# Side-chain changes in a minibinder against ecotin

The target was ecotin from Chryseobacterium lacus.

Target sequence: MKLKKTFLSIATLFSLSTIAQTEPKYPELTQNMKRVDLLIPKIQDPENYRVEVRFGTEVKISECENTRSFDFNIKNLKKDFGLPNRYMYYYIGENQPIQILTFTETKECNPDKQITKKVLSDQNIFIENIATQPTPFFIPKTWTVEYRLWKVHTDFKTAK

Starting binder: VSRRPRRRRLSVLINGLNVTVNVTDEYDDGSRETHRADAVAESPDAIPDLAELEAAALAGVRQ

Structure prediction before any mutation:
């Protein structure tokens, strides 16, 4: 009869070590703020890409109306580095005033029907150095983050 | 005499819980009318109801 010793504690110790070695120090979240991580899928030649980021939010609006823009003071979007690793993050204050513009829809619609629509900012930012770790955005809970990649099409050429 | 605007635009300012809507109607002769409503949101994460705010702004003009 073989008795198995239940020494599985080693696996538990490795799990605790993994938890202890983690993220840079980031800002603490307040009740009305969230963290959204931008993680770009691994690419072979990251130096040939840059990331465009845009923000958005949601509104309840008549089916007969459409969203035009979501505006805020882009200067209040701060970029900083989490210590000790100096990993980049973005932060905006929770009391950031915003302006939403809409306009009437001209096509056939039901004015009594309310729907939720997304409104997007055109105050996009660019991230030129694609990191292998997440880039956190500390933003109001009601905001969204969208991104797309831009790829270098040609190398530099001398004009003439 | 109630006339239909050529164009209607909403401008919504959200500052904390304070919500201000301005409804601007532009008419065929180039004239404009602006209607305003103010509201207090129930929470910072409430989805703004722009249809309600528009209706409130327009109803205020009738009074």
């Amino acid at each position: 009869m073989k008795l198995k010793k239940t020494f599985l504690s080693i696996a538990t110790l490795f799990s605790l070590s993994t938890i202890a070695q983690t993220e840079p120090k980031y800002p603490e979240l307040t009740q009305n703020m969230k963290r959204v991580d931008l993680l770009i899928p691994k690419i072979q030649d990251p130096e040939n890409y840059r990331v465009e980021v845009r923000f958005g939010t949601e509104v309840k609006i008549s089916e007969c109306e459409n969203t035009r823009s979501f505006d805020f003071n882009i200067k209040n979007l701060k970029k900083d580095f989490g210590l000790p690793n100096r990993y980049m993050y973005y932060y905006i204050g929770e009391n950031q005033p915003i302006q939403i513009l809409t306009f009437t829809e001209t096509k056939e619609c039901n004015p009594d029907k309310q729907i939720t629509k997304k409104v997007l900012s055109d105050q996009n930012i660019f991230i030129e150095n694609i990191a292998t770790q997440p880039t956190p955005f500390f933003i109001p809970k009601t905001w969204t983050v969208e991104y797309r990649l831009w790829k270098v099409h040609t190398d530099f050429k001398t004009a003439k | 005499v109630s006339r239909r605007p050529r164009r209607r635009r909403l401008s919504v300012l959200i500052n904390g819980l304070n919500v201000t809507v301005n409804v601007t109607d532009e008419y065929d002769d180039g004239s404009r009318e602006t209607h305003r409503a103010d509201a207090v949101a129930e929470s910072p994460d409430a989805i703004p109801d722009l249809a309600e705010l528009e209706a409130a702004a327009l109803a205020g003009v009738r009074q």

All structures and binding effects described here were computed, and none should be taken as an experimental measurement.

## The binder's first strand and the loop around position 45

Step 1. With p.Arg8Lys introduced, the predicted affinity of the binder for the target fell. Arg8, in the binder's first strand, made a backbone-to-backbone hydrogen bond with target Thr104, and lysine kept both that bond and the positive charge. Binder Arg9 also no longer sat near the like-charged target Arg68. Neither observation explained the loss, and the starting design was kept.

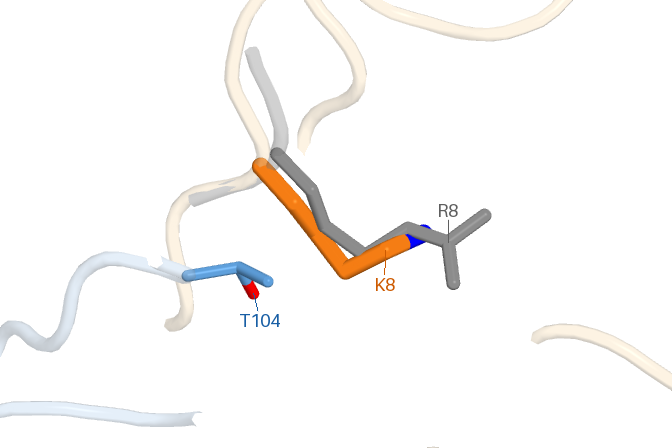
The change p.Arg8Lys beside target Thr104, with the old side chain in gray, the new one in orange and the target in blue. In every panel, a dashed line is a polar contact in that particular model; the text follows the consensus of the predictions, so the two can differ.

Step 2. Going by the prediction, p.Arg8His probably left the binder holding the target less tightly. Histidine hydrogen-bonded to target Glu65 but gave up the backbone bond to Thr104. Binder Leu10 and Ala51 gained contacts with target Thr102 and Ile61, respectively, which apparently did not make up for replacing arginine. The change was dropped.

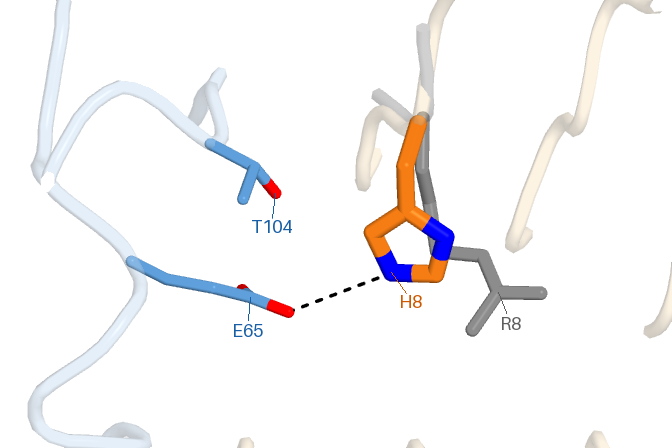
The change p.Arg8His with target Glu65 and Thr104.

Step 3. Given p.Arg9Gln/p.Leu13Ala/p.Asp45Leu, the model expected improved binding. Binder Arg9 had put a positive charge beside target Arg68, whereas neutral glutamine hydrogen-bonded to it. Ala13, like the leucine before it, only grazed the target. In the binder's loop, Asp45 had merely brushed target Thr142, while Leu45 rested against Asn32 and Lys141, and binder Pro44 lost its contact with Asn32. Both charge relief and loop packing were plausible contributors. All three changes were carried forward as the best design so far.

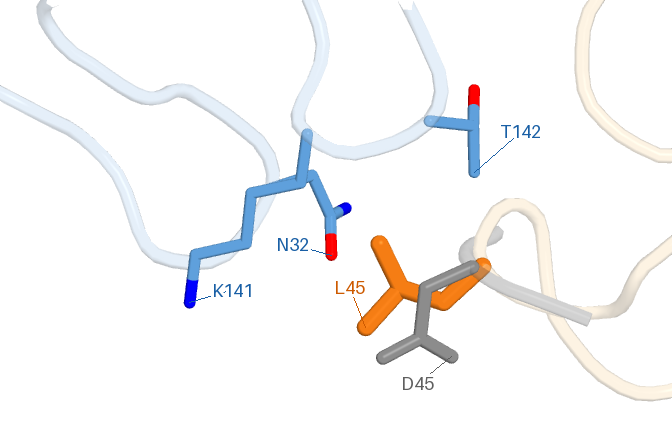
The change p.Asp45Leu with target Asn32, Lys141 and Thr142.

Step 4. With p.Gln9Arg/p.Leu45Asp introduced, predicted affinity fell sharply. This restored the starting residues everywhere except Ala13. Position 9 lost its hydrogen bond to target Arg68, and position 45 left target Asn32, although the aspartate formed a salt bridge with Lys141. The result suggested that the previous gain depended on Gln9, Leu45 or both, and both were retained.

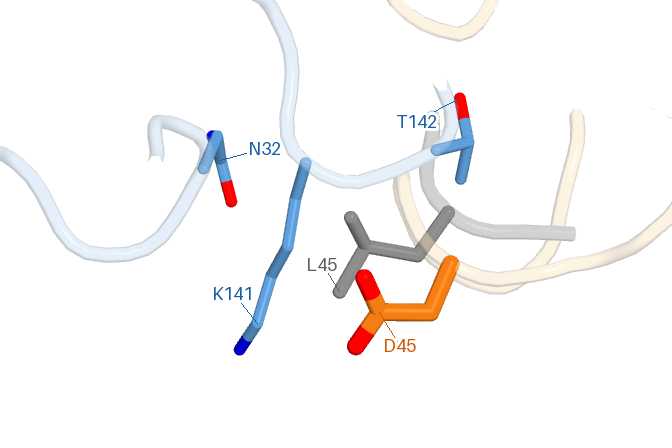
The change p.Leu45Asp with target Asn32, Lys141 and Thr142.

Step 5. By the model's account, p.Arg8Tyr/p.Leu45Tyr/p.Ala51Leu probably left binding much weaker. The old residues had met target Thr104 from the strand, Asn32 and Lys141 from the loop, and Gln114 from the helix. With bulky replacements at all three sites, the binder could not be placed reliably, so there were no new contacts to interpret. The set was discarded.

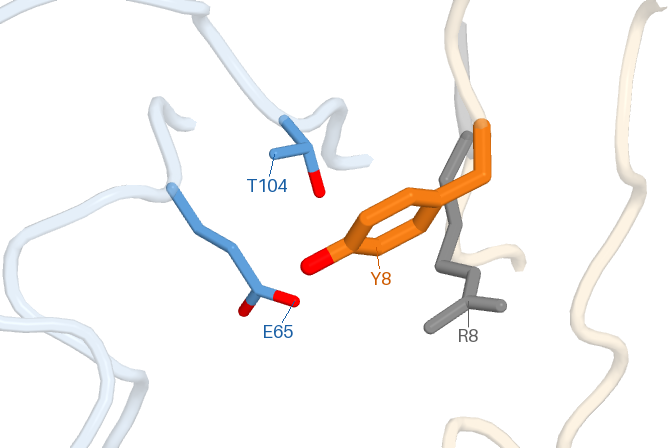
The change p.Arg8Tyr near target Glu65 and Thr104, with the variant laid onto the earlier design's pose.

Step 6. Given p.Arg8Gln/p.Gly16Tyr, the model expected greatly diminished binding. Gln8 preserved the backbone bond to target Thr104, and Tyr16 reached target Asn95 from a loop position that had made no lasting contact. Glycine permits backbone angles that are costly for other residues, so the tyrosine may have strained the loop. That could not be separated from the loss of Arg8, and neither change was kept.

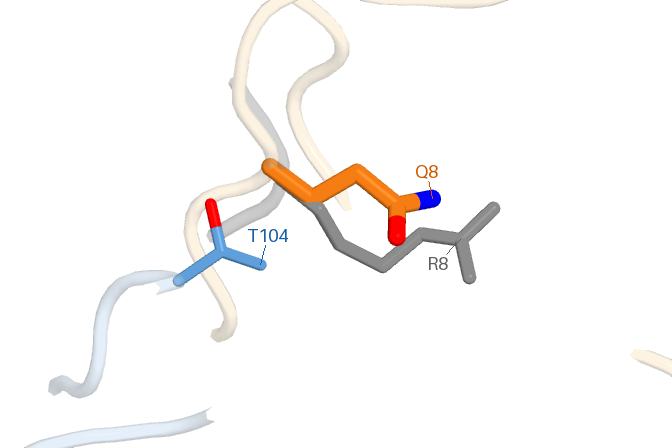
The change p.Arg8Gln beside target Thr104.

Step 7. With p.Arg8Asp introduced, computed affinity dropped, although the backbone bond to target Thr104 survived. Charge reversal was a tempting explanation, but positively charged lysine had also lost ground here. The contacts left the preference for arginine unexplained, and Arg8 stayed.

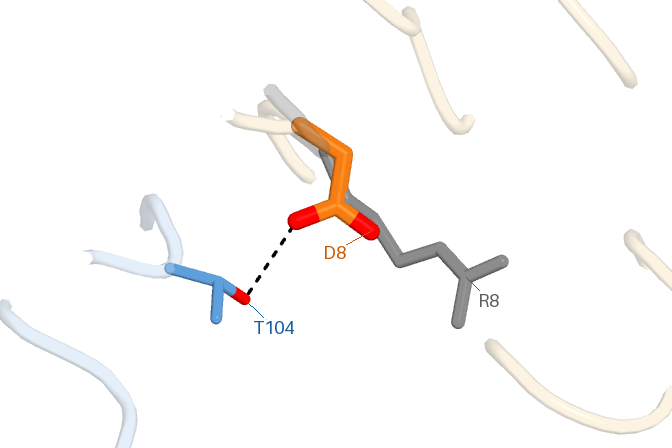
The change p.Arg8Asp beside target Thr104.

Step 8. On its own, p.Gln9Arg probably loosened the modelled binding. The hydrogen bond to target Arg68 gave way to two positive side chains close together, and a new salt bridge between binder Arg7 and target Glu105 did not compensate. This isolated the value of Gln9, which was retained. The larger loss in step 4 suggested that Leu45 contributed as well.

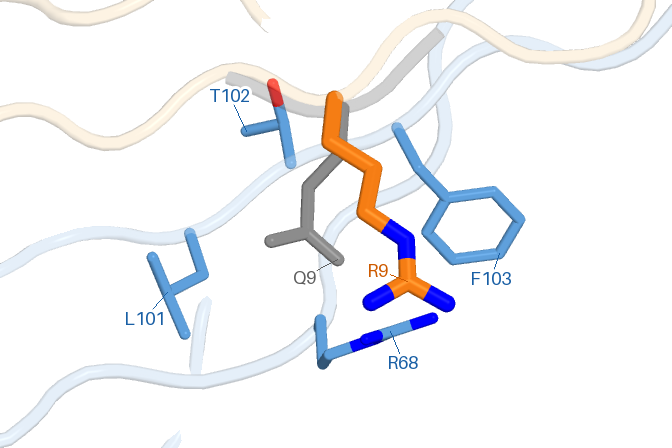
The change p.Gln9Arg with target Arg68, Leu101, Thr102 and Phe103.

Step 9. Given p.Arg8Thr/p.Val12Asp/p.Ala13Phe, the model expected essentially unaltered binding. Thr8 kept the backbone pairing with target Thr104 and added further hydrogen bonding there, while Asp12 kept valine's backbone bond to target Ile100. Phe13 lay against target Pro97, which alanine had not reached, and binder Leu50 and Ala51 also gained contacts. Gains and costs may have cancelled, and the best design so far remained that of step 3.

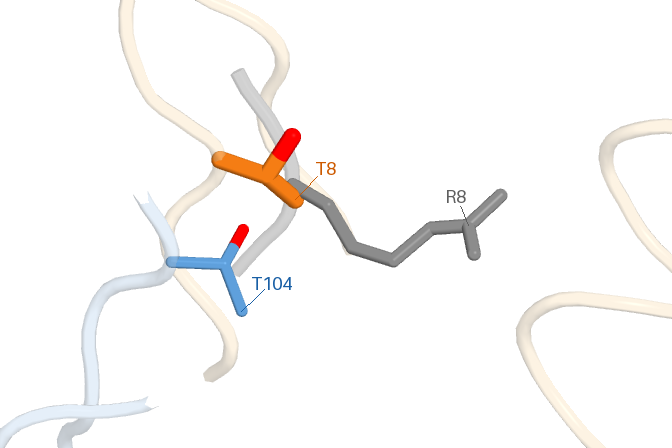
The change p.Arg8Thr beside target Thr104.

## The strand at positions 12 to 14, the loop and the helix

Step 10. With p.Arg8His/p.Ile14Tyr/p.Ile47Lys introduced, predicted affinity fell steeply, and no trustworthy arrangement of the complex emerged. Binder Ile14 had both paired its backbone with target Ile98 and nestled against it, while Ile47 had leaned on target Val59 and Lys60. Tyrosine may have been too large for position 14, but His8 had already been unfavorable alone and the blame could not be divided. Nothing was carried forward.

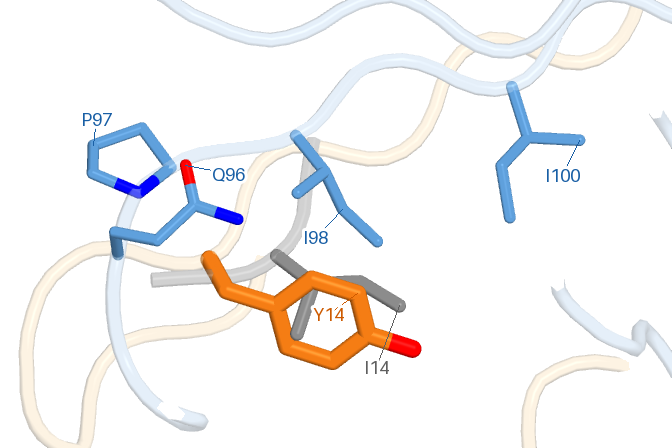
The change p.Ile14Tyr with target Gln96, Pro97, Ile98 and Ile100.

Step 11. According to the prediction, p.Asp49Gln/p.Glu52Leu probably left the binder far less tightly bound, and its position on the target became uncertain. Asp49, in the binder's loop, had formed a salt bridge with target Lys60 and a hydrogen bond with Gln114, while Glu52 in the helix had no consistent partner. Glutamine cannot form that salt bridge, and an aspartate just before a helix often stabilizes its first turn. Either role could have mattered, as could the new leucine, and both acidic residues were kept.

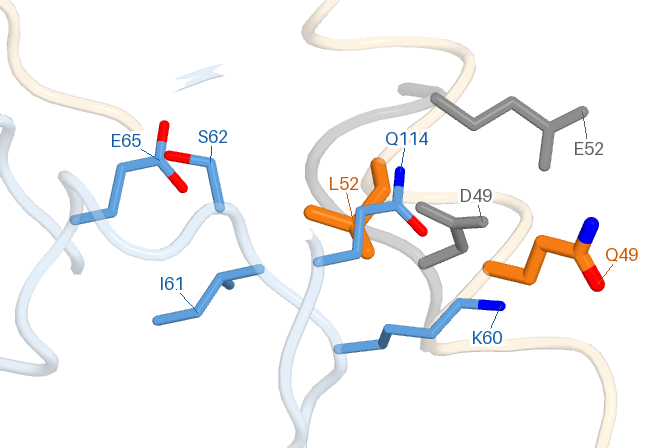
The changes p.Asp49Gln/p.Glu52Leu near target Lys60, Ile61, Ser62, Glu65 and Gln114, with the variant laid onto the earlier design's pose.

Step 12. Given p.Val12Glu, the model expected much poorer binding. Val12 had paired its backbone with target Ile100. Glu12 instead paired with Thr102 and Thr104 and formed a salt bridge with target Arg68, with the binder in a different pose. The new bridge apparently came at the cost of the original strand alignment. Aspartate had preserved that alignment in step 9, perhaps through its shorter reach or its accompanying changes, so charge alone was not the explanation. Val12 stayed.

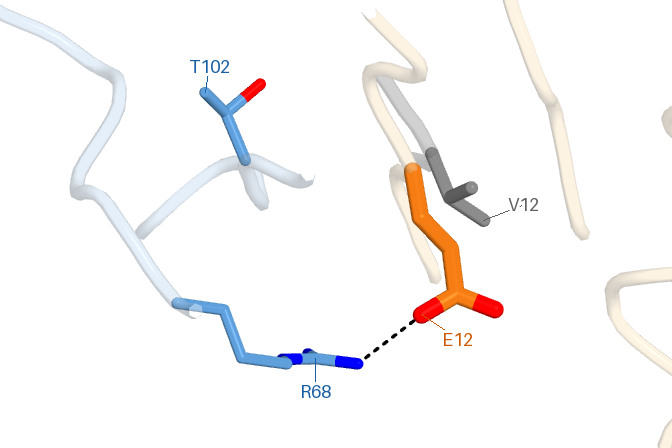
The change p.Val12Glu with target Arg68 and Thr102, with the old binder laid onto the new pose.

Step 13. With p.Pro48Tyr introduced, predicted affinity rose. Proline in the binder's loop had touched target Val59 and made a backbone bond with Lys60. Tyrosine kept both, spread across target Thr57, Ile98, Ile100 and Thr142, and hydrogen-bonded to Thr142. Binder Pro44 also regained its contact with target Asn32. A large ring with a polar tip seemed well matched to a hydrophobic patch bordered by threonines. This became the best design so far.

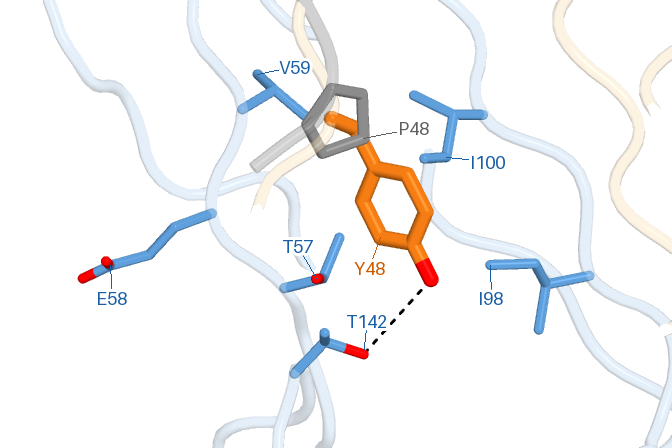
The change p.Pro48Tyr with target Thr57, Glu58, Val59, Ile98, Ile100 and Thr142.

Step 14. As modelled, p.Glu54Arg probably weakened binding. Glu54 in the binder's helix had sat near the like-charged target Glu65, and arginine turned that pairing into a salt bridge. The contacts therefore did not account for the loss, although salt bridges often fail to repay the cost of shedding water and immobilizing a long side chain. Glu54 was retained.

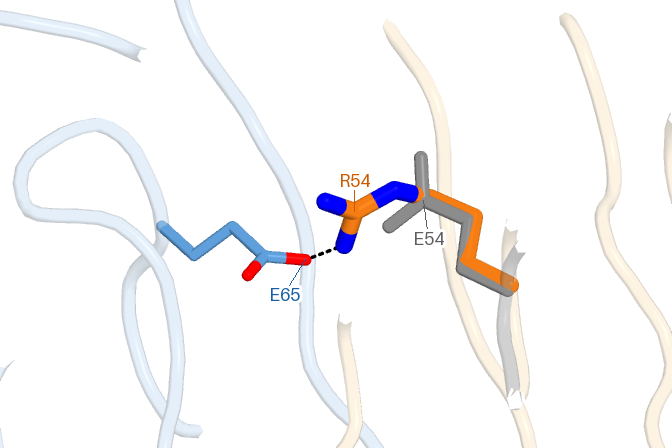
The change p.Glu54Arg beside target Glu65.

Step 15. Given p.Ala13Phe/p.Ile47Lys, the model expected stronger binding. Ala13 had only skimmed target Ile98 and Gln99, whereas phenylalanine settled against Pro97, as in step 9. Ile47 had been resting on target Glu58, and lysine made no persistent contact. Aromatic rings pair well with proline, and lysine suits a position facing water, so either change could have helped. Both went into the new best design so far.

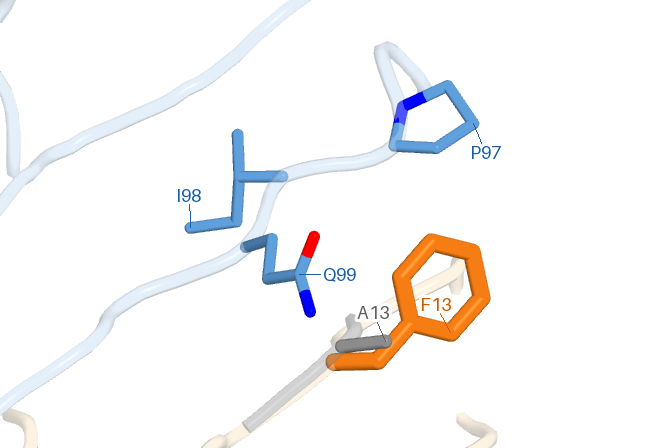
The change p.Ala13Phe with target Pro97, Ile98 and Gln99.

Step 16. With p.Val12Asn/p.Lys47Glu introduced, computed affinity declined. Asn12 held the backbone bond to target Ile100, and Glu47 made only glancing contact with target Thr142. Binder Leu50 gained contact with Ile100, but Tyr48 lost its hydrogen bond to Thr142. That loss, or asparagine's weaker tendency to form strands, may have been responsible. The pair was dropped.

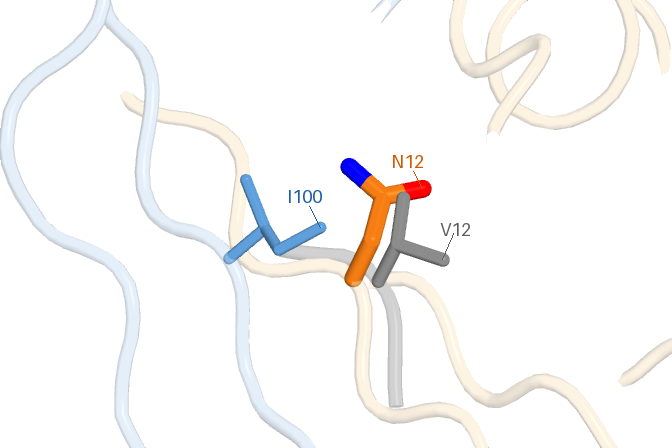
The change p.Val12Asn beside target Ile100.

## The strand at positions 10 and 11

Step 17. In the prediction, p.Leu10Gly/p.Ser11Tyr/p.Val12Ile probably left the binder with a much weaker hold. The backbone bonds to target Thr102 and Ile100 persisted, and Gly10 added hydrogen bonding to Thr102. Tyr11 hydrogen-bonded to target Gln99 as serine had, and also lay against Gln99 and Leu101. These contacts gave no clear reason for the loss. Flexible glycine may have destabilized the binder's strand, but it was not tested alone. The set was rejected.

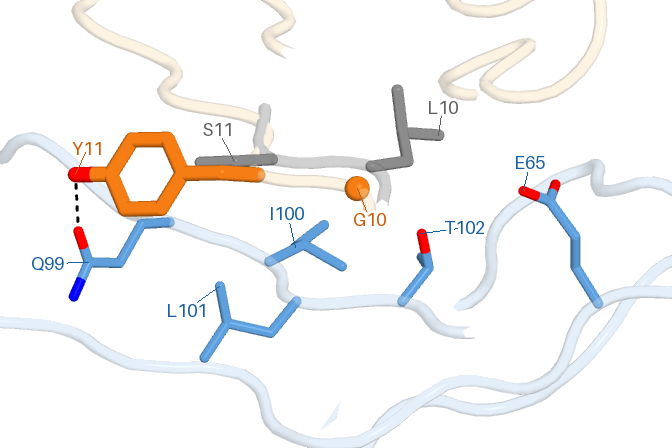
The changes p.Leu10Gly/p.Ser11Tyr with target Glu65, Gln99, Ile100, Leu101 and Thr102.

Step 18. Given p.Leu10Lys/p.Ser11Phe, the model expected severely diminished binding. Lys10 kept the backbone bond to target Thr102 and gained a salt bridge with Glu65. Phe11 covered target Leu101 but lost serine's hydrogen bond to Gln99, and binder Tyr48 lost its bond to target Thr142. As in step 17, Leu10 had been removed and Ser11 replaced by a ring, so either could have been the main cost. Neither change was adopted.

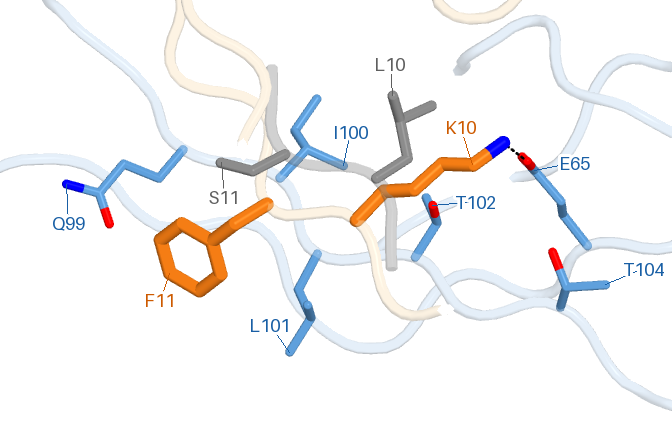
The changes p.Leu10Lys/p.Ser11Phe with target Glu65, Gln99, Leu101 and Thr102.

## The whole interface

The best design overall came from step 15. It carried p.Arg9Gln/p.Leu13Phe/p.Asp45Leu/p.Ile47Lys/p.Pro48Tyr and was predicted to bind far better than the starting design, with a confidently modelled interface.

Final binder: VSRRPRRRQLSVFINGLNVTVNVTDEYDDGSRETHRADAVAESPLAKYDLAELEAAALAGVRQ

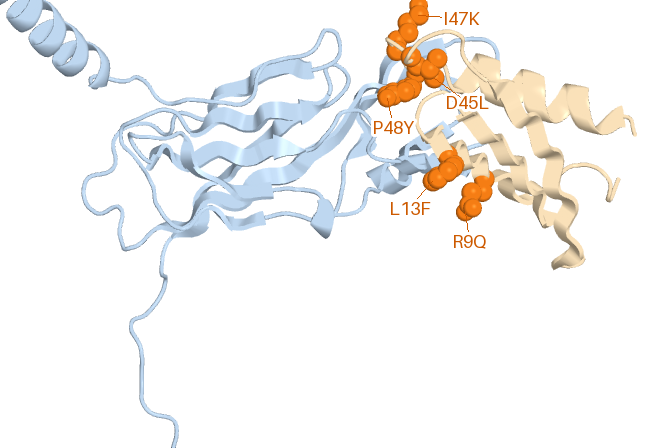
The whole final complex, with the target in pale blue, the binder in pale orange and the side chains that differ from the start as orange spheres.

The predictions favored a binder that gripped ecotin in two places. Along the first strand, binder positions 8, 10, 12 and 14 paired their backbones with target Thr104, Thr102, Ile100 and Ile98. Arginine was preferred at 8 over every single replacement, and the best design kept aliphatic residues at 10, 12 and 14 and a small polar serine at 11, facing target Gln99. Neutral glutamine was favored over arginine at 9, although its bond to target Arg68 was not among the final contacts. Phenylalanine at 13 met target Pro97, with a benefit seen only alongside Lys47.

The second grip came from the loop and the start of the helix. Here the predictions favored tyrosine at 48, covering target Val59, Ile98 and Ile100 and bonding to Thr142. The best design also kept an acidic Asp49 against target Lys60, with nonpolar Leu50 and Ala51 bonding to the Lys60 backbone and resting on Ile61. Leucine appeared preferable to aspartate at 45, though it too was absent from the final contacts.

The predictions argued against glutamate at 12, arginine at 54, and replacing Leu10 while putting a ring at 11. Combinations that removed Ile14, Gly16, Asp49 or Ala51 also fared badly. New salt bridges repeatedly appeared in designs with weaker predicted binding, while the favored designs preserved the backbone pairing and added packing beside it.